Mutating a helical minibinder against a Klebsiella aerogenes winged helix-turn-helix domain-containing protein

Target sequence: MEGGRKAAITMTLSVKEKIANYIHYYPGARVSEIAENVGLNDRSCYDFLKKLVETGVAVMTKDGRTGVYSAAPDYVPAFSKPAPPSRFSLCEIQQCEQTIQKLKERGLHRRALTELRRLSSMQETARGVEAVSRQSARLS

Starting binder, 64 residues: MDRSQRAFVERERDRLQRLLAEVEREARQGPGSSPAAQARYAERMRMYRFMISILEDFLREDEQ

Here is the predicted structure of the unmutated complex.
Amino acid sequence: MEGGRKAAITMTLSVKEKIANYIHYYPGARVSEIAENVGLNDRSCYDFLKKLVETGVAVMTKDGRTGVYSAAPDYVPAFSKPAPPSRFSLCEIQQCEQTIQKLKERGLHRRALTELRRLSSMQETARGVEAVSRQSARLS
Amino acid sequence: MDRSQRAFVERERDRLQRLLAEVEREARQGPGSSPAAQARYAERMRMYRFMISILEDFLREDEQ
Repeated sequence: MEGGRKAAITMTLSVKEKIANYIHYYPGARVSEIAENVGLNDRSCYDFLKKLVETGVAVMTKDGRTGVYSAAPDYVPAFSKPAPPSRFSLCEIQQCEQTIQKLKERGLHRRALTELRRLSSMQETARGVEAVSRQSARLS
Repeated sequence: MDRSQRAFVERERDRLQRLLAEVEREARQGPGSSPAAQARYAERMRMYRFMISILEDFLREDEQ
């Protein structure tokens, strides 16, 4: 079966280490975002996050009624920055791109630019979160 | 395009080019081992390149 679970010291990051590293670089993350990055279902990821909060490695705050997670201010990452999260399906992105092409072909430049701004915003969310993370880490 | 629209397109093209360069740099330094992370970086780069190509086409058409 899986021999890798028994060789924890010589192998890859533990699940809790992956989670802590992710929320250090992408603070204010929801459970589903974190779970997708580390390859867990939401329930399992939540259980790990609860333990990380209990041990002081992570901090949970509320964004409306939803819990969002960040690394504790004294967390020192030993690992590289994970890839930015995707918040939109490939289908949604491709439909937006097809709309832009059609508007361009019709010479409707103003509408095409408006849709291009919307496509651009789909990719900027992770960068905005990163900027806030740097400010929060300095203040915490 | 009028002059205001052209200036906006040029600024946005330049902004997207800077963002693309940052993502390309992160992709080389960052994910290394994860196919899912590599795919996410590749998709971001593809989208930026698509947007840049659209803006460059607008500028090219305006010069004609």

The site lay mainly on the target's C-terminal helices, where Ile93, Ile100, Leu113, Leu116 and Leu119 formed a hydrophobic surface bordered by Glu97, Lys104, Arg117, Ser120 and Gln123. The binder laid Met47, Phe50, Met51, Ile54, Leu55 and Phe58 of its second helix along this surface, while its first helix ran beside the polar edge. All structures and binding effects here were computed, and none was measured. Each mutant was made from the current lead, initially the starting binder.

Val23→Tyr with Met51→Tyr was predicted to bind more weakly than the current lead. Met51 had rested against the target's Leu116, Leu119 and Ser120, whereas Val23 only grazed its Arg127. A rigid phenol may fit poorly where a flexible methionine sat, but the mutant could not be placed reliably on the target.

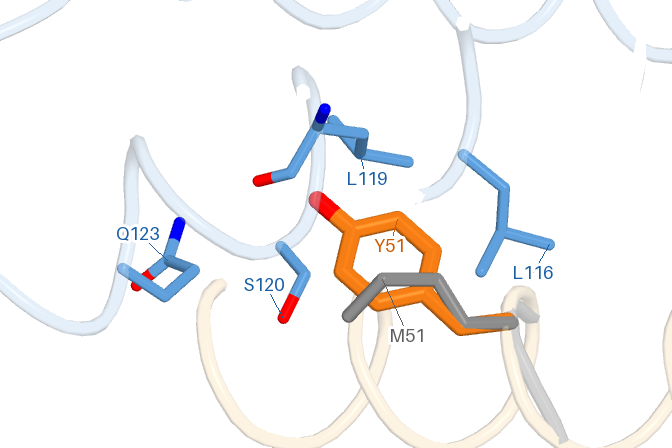
Met51→Tyr overlaid on the earlier pose, with the old side chain gray, the new one orange, and target Leu116, Leu119, Ser120 and Gln123 blue. The close-ups each come from a single predicted structure, whose polar contacts are dashed; a bond that most other predictions lack is treated as absent in the text.

With Glu26→Arg and Arg40→Pro, modelled binding was impaired. Glu26, in the first helix, had been near the target's Glu130, so reversing its charge could have relieved a repulsion. Arg40 had hardly met the target, but proline there may have disturbed the second helix. No dependable complex emerged to test either idea.

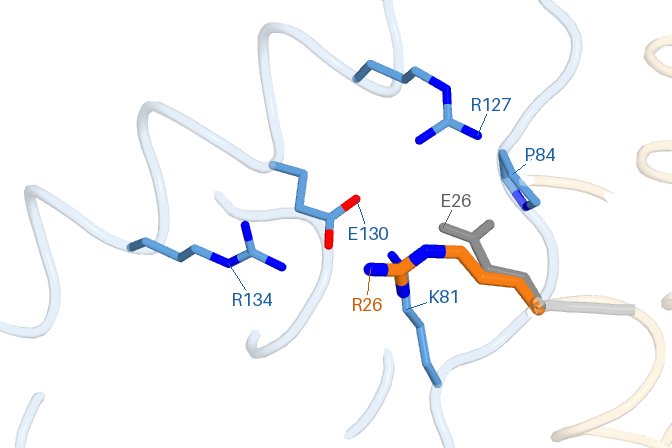
Glu26→Arg overlaid on the earlier pose, with target Arg127, Glu130 and Arg134.

Following Glu43→Lys and Phe50→Tyr, the target was expected to be bound less well. Glu43 had leaned on target Leu90, and Phe50 had nestled among target Glu97, Ile100, Gln101 and Leu119. An added hydroxyl could be costly to bury there, although the new contacts were uncertain and the charge reversal may also have mattered.

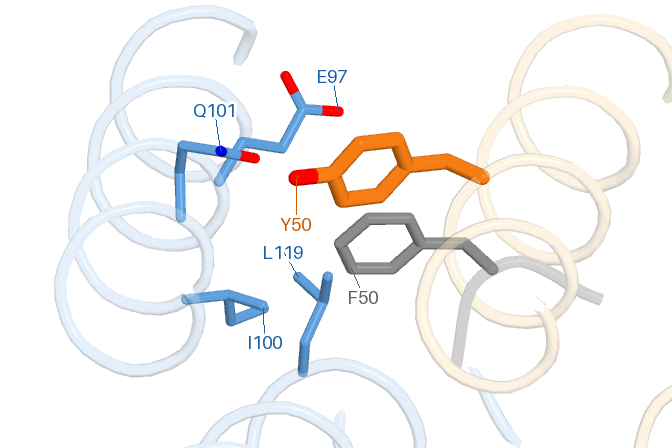
Phe50→Tyr among target Glu97, Ile100, Gln101 and Leu119.

For Glu22→Tyr with Phe58→Gln, the predicted advantage went to the current lead. The mutations removed an acid paired with target Arg127 and a ring that covered target Lys104, His109, Ala112 and Leu113. Either loss could have hurt, and the mutant's position remained unresolved.

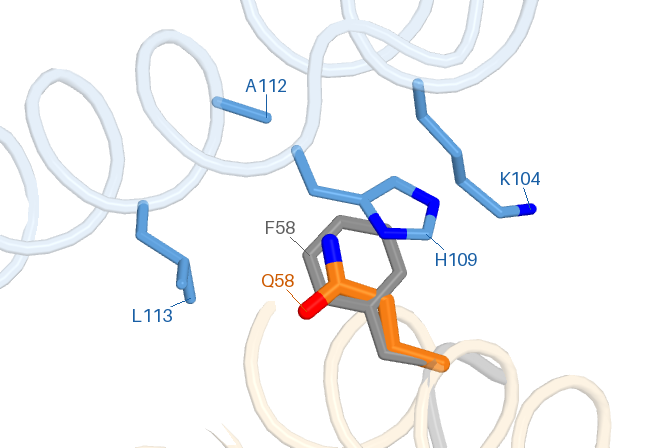
Phe58→Gln overlaid on the earlier pose, with target Lys104, His109, Ala112 and Leu113.

The computed verdict on Tyr48→Gln with Phe50→Lys was unfavorable. The second helix gave up both the ring lying on target Gln123 and the ring against target Ile100 and Leu119. No trustworthy arrangement was found, but lysine's charge would plausibly be unwelcome beside those aliphatic residues.

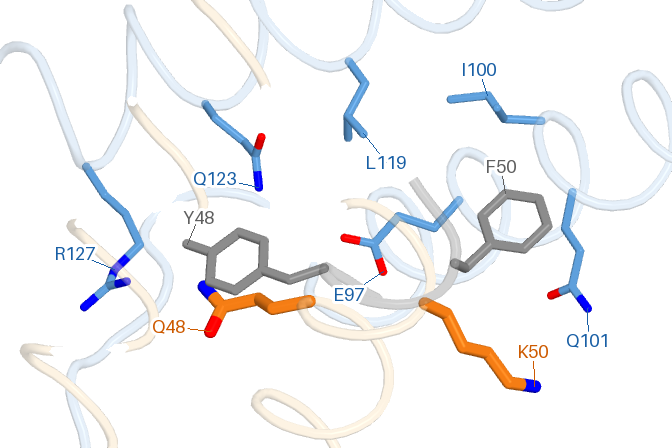
Phe50→Lys and Tyr48→Gln with target Glu97, Ile100, Leu119 and Gln123.

The mutant carrying Met1→Asn and Asp57→Glu seemed a weaker binder when modelled. The N-terminal Met1 had only brushed target His109, while Asp57 had formed a salt bridge with target Lys104. Glutamate keeps that charge, and without a reliable complex the loss had no clear explanation.

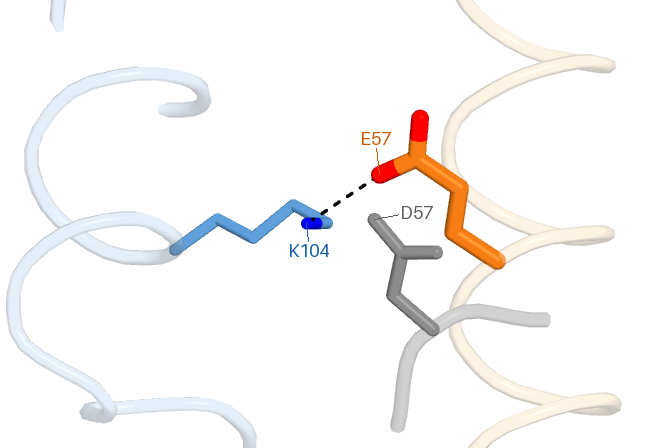
Asp57→Glu beside target Lys104.

Arg15→Ala with Phe58→Leu was predicted to bind less tightly than the current lead. From the first helix, Arg15 had hydrogen-bonded to target Ser120 and paired with target Glu124. Alanine can do neither, and leucine offers less surface than the Phe58 ring. Both may have contributed, though this mutant's placement was also uncertain.

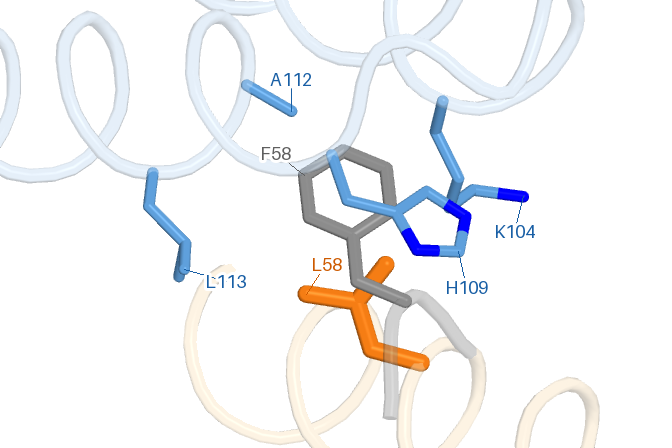
Phe58→Leu with target Lys104, His109, Ala112 and Leu113.

With Leu16→Ser and Gly30→Asn, modelled binding was greatly improved, and this mutant became the current lead. Neither position 16, in the first helix, nor position 30, in the following loop, touched the target consistently before or after. The binder shifted, however: its Gln5 reached target Leu113, its Phe8 met target Leu116, and its Glu12 hydrogen-bonded to target Ser120, while its Val9, Met47 and Met51 gave up some packing. The benefit was presumably indirect, and could not be assigned to either mutation.

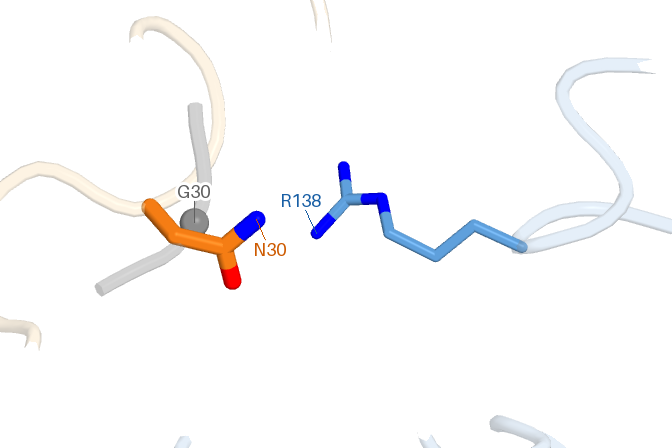
Gly30→Asn with target Arg138, the old binder overlaid on the new pose.

After Phe50→Tyr and Glu61→Ser, the target was expected to be held less well than by the current lead. The binder moved, and Tyr50 hydrogen-bonded to the backbone of target Glu97 but no longer lay against target Ile100 and Gln101. Further along the helix, Ser61 lost the salt bridge that Glu61 had made with target Lys104. The new hydrogen bond apparently did not repay those losses.

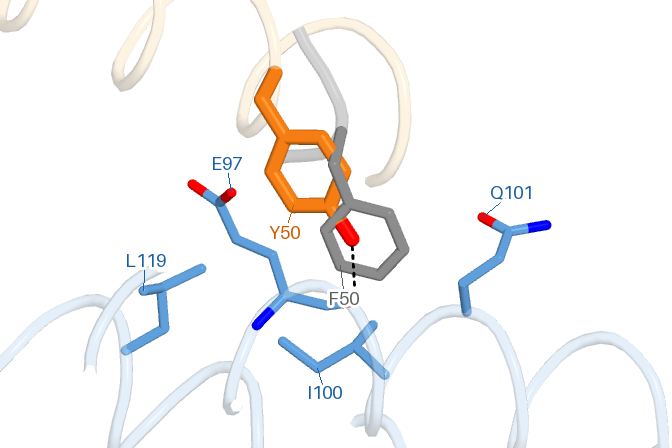
Phe50→Tyr beside target Glu97, Ile100, Gln101 and Leu119.

Against Met51→Ile with Glu63→Asp, the current lead had a large predicted advantage. Ile51 still touched target Leu116 and Leu119 and added Ser120, but the binder shifted, with its Gln5 leaving target Leu113 and its Phe8 leaving target Leu116. Other contacts formed, so the size of the drop was not readily explained. Position 63, near the C-terminus, had no lasting contact in either form, which cast suspicion on the β-branched isoleucine in the middle of the interface.

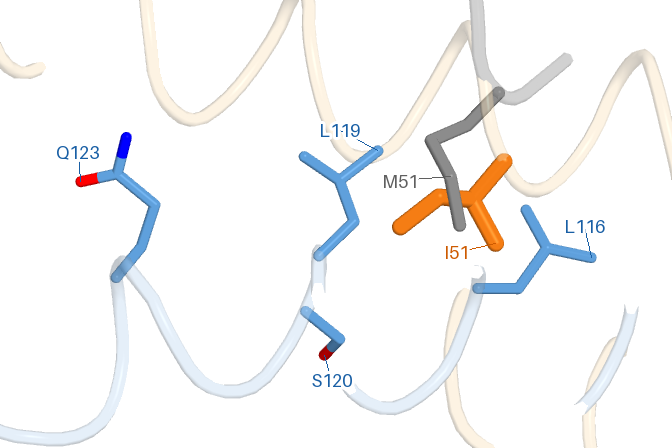
Met51→Ile with target Leu116, Leu119, Ser120 and Gln123.

For Gln29→Asn with Arg40→Pro, the computed verdict was unfavorable. Position 29, at the end of the first helix, engaged the target in neither form. Arg40 had skimmed target Glu36, and in the shifted complex Pro40 skimmed target Ala83. Such marginal contacts explained little, though helix strain would fit both mutants that carried this proline.

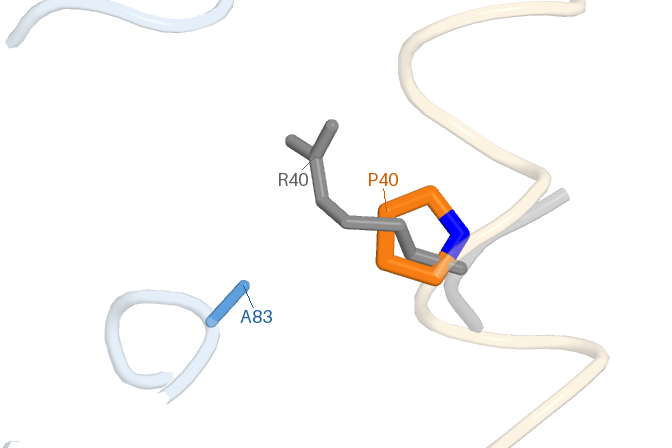
Arg40→Pro near target Ala83, the old binder overlaid on the new pose.

Modelled with the target, the Gln5→Leu and Met47→Ser mutant appeared to be a stronger binder, and it became the current lead. Leu5 kept the contact with target Leu113 and extended to Arg110. Met47 had lain against target Phe88, Ile93 and Gln123, whereas Ser47 hydrogen-bonded to target Glu97 and Gln123, suggesting that a small hydroxyl suited this polar border. As the binder resettled, its Glu12 traded the bond to target Ser120 for a salt bridge with target Arg117. Either mutation could have supplied the gain.

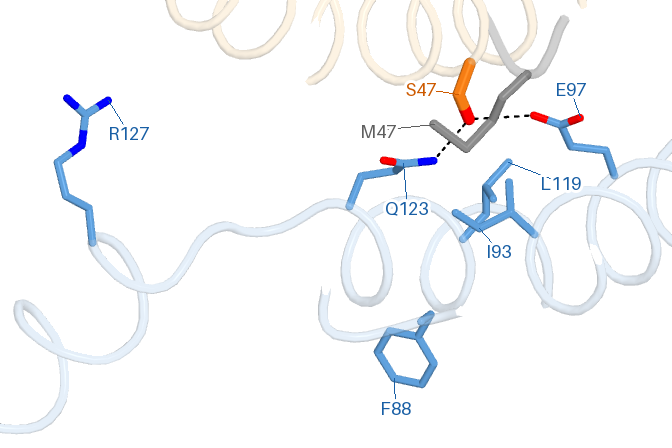
Met47→Ser with target Phe88, Ile93, Glu97 and Gln123.

Arg46→Tyr with Phe50→Pro was predicted to bind far more weakly than the current lead. Arg46 had formed a salt bridge with target Glu97, and Phe50 had covered target Glu97, Ile100 and Leu119. The mutant had no well-defined position, plausibly because it lost both charge and ring while acquiring a mid-helix proline.

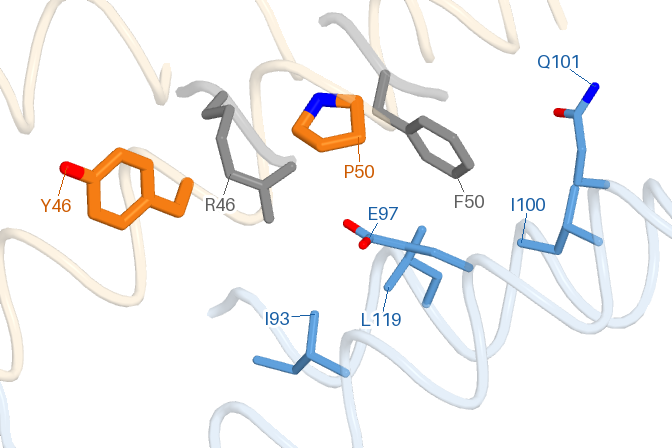
Phe50→Pro and Arg46→Tyr with target Ile93, Glu97, Ile100 and Leu119.

With Phe8→Ala and Glu63→Asp, modelled binding improved, and both mutations were carried forward. Phe8 had pressed against target Leu113 and Arg117, which Ala8 scarcely reached, and position 63 still had no stable partner. The binder's Glu12 now met target Leu113, while its Leu5, Val9 and Phe58 lost touch with that residue. Removing the ring may have eased crowding near target Arg117, but the contacts did not clearly account for the gain.

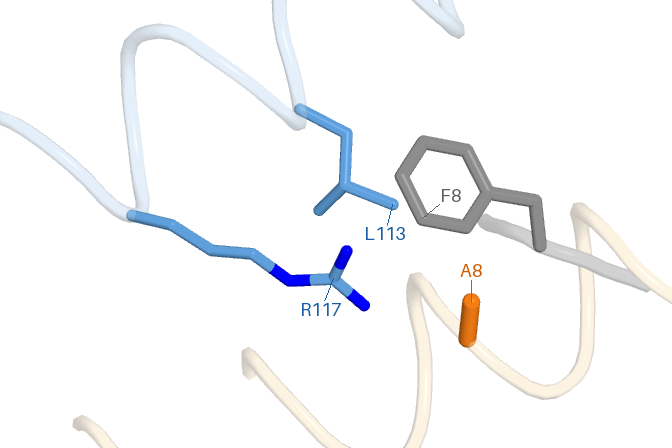
Phe8→Ala beside target Leu113 and Arg117.

Following Met1→Gln and Glu43→Ile, the target was expected to be bound less well than by the current lead. Gln1 lost a glancing contact with target His109. Ile43 stayed on target Leu90 and removed a like charge near target Glu97, which might have been expected to help. However, the binder's Ser47 lost its hydrogen bond to target Gln123, perhaps outweighing a new one between binder Glu61 and target His109.

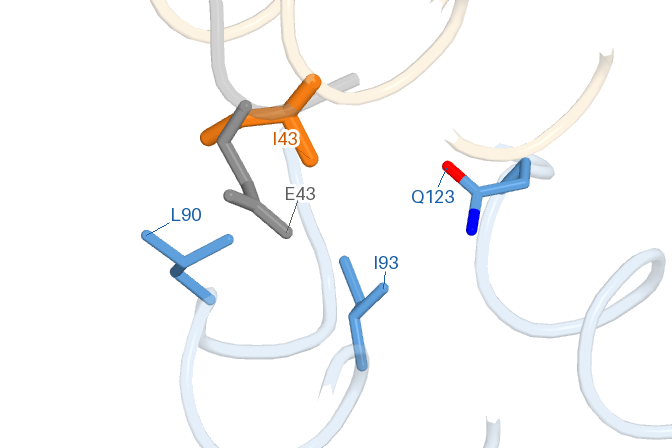
Glu43→Ile with target Leu90, Ile93 and Gln123.

For Asn30→Gly with Ser47→Met, both reversions, the predicted advantage stayed with the current lead. By this stage Asn30 had a hydrogen bond to the backbone of target Lys81, which glycine lost. Met47 lay against target Leu119, Ser120 and Gln123 but gave up serine's bonds to target Glu97 and Gln123. This suggested that the polar contacts were useful, without separating the two positions.

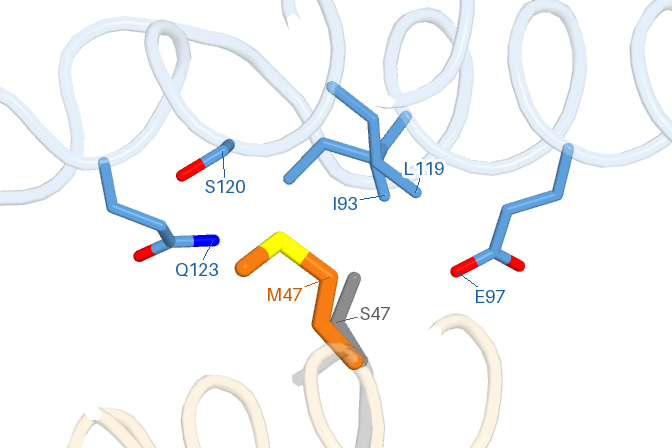
Ser47→Met with target Glu97, Leu119, Ser120 and Gln123.

The best design overall therefore carried Gln5→Leu, Phe8→Ala, Leu16→Ser, Gly30→Asn, Met47→Ser and Glu63→Asp. It was predicted to bind far better than the starting binder, with a confidently modelled interface.

Final sequence: MDRSLRAAVERERDRSQRLLAEVEREARQNPGSSPAAQARYAERMRSYRFMISILEDFLREDDQ

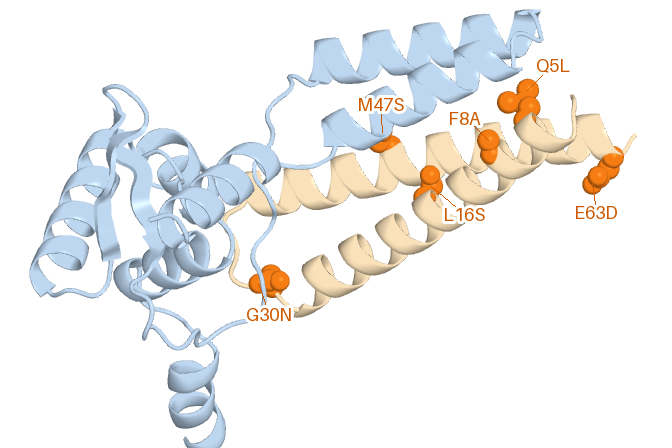
The whole final complex, with the target pale blue, the binder pale orange, and side chains that differ from the start as orange spheres.

The predictions favored a binder whose second helix presented Phe50, Met51, Ile54, Leu55 and Phe58 to the surface around target Ile100, Ala112, Leu116 and Leu119. Phenylalanine at 50 and 58 and a flexible hydrophobic chain at 51 looked worth keeping, since every mutant that replaced them fared worse, although always alongside a second mutation.

Around that core, the preferred models paired binder Arg46 with target Glu97, binder Asp57 with target Lys104, and binder Glu12 with target Arg117. They also had a small hydrogen-bonding side chain at 47, leucine at 5, alanine at 8, and serine at 16 together with asparagine at 30. The predictions argued against proline in the second helix, against removing salt bridges at the rim, and against assuming that a more hydrophobic side chain at 43 or 47 would help.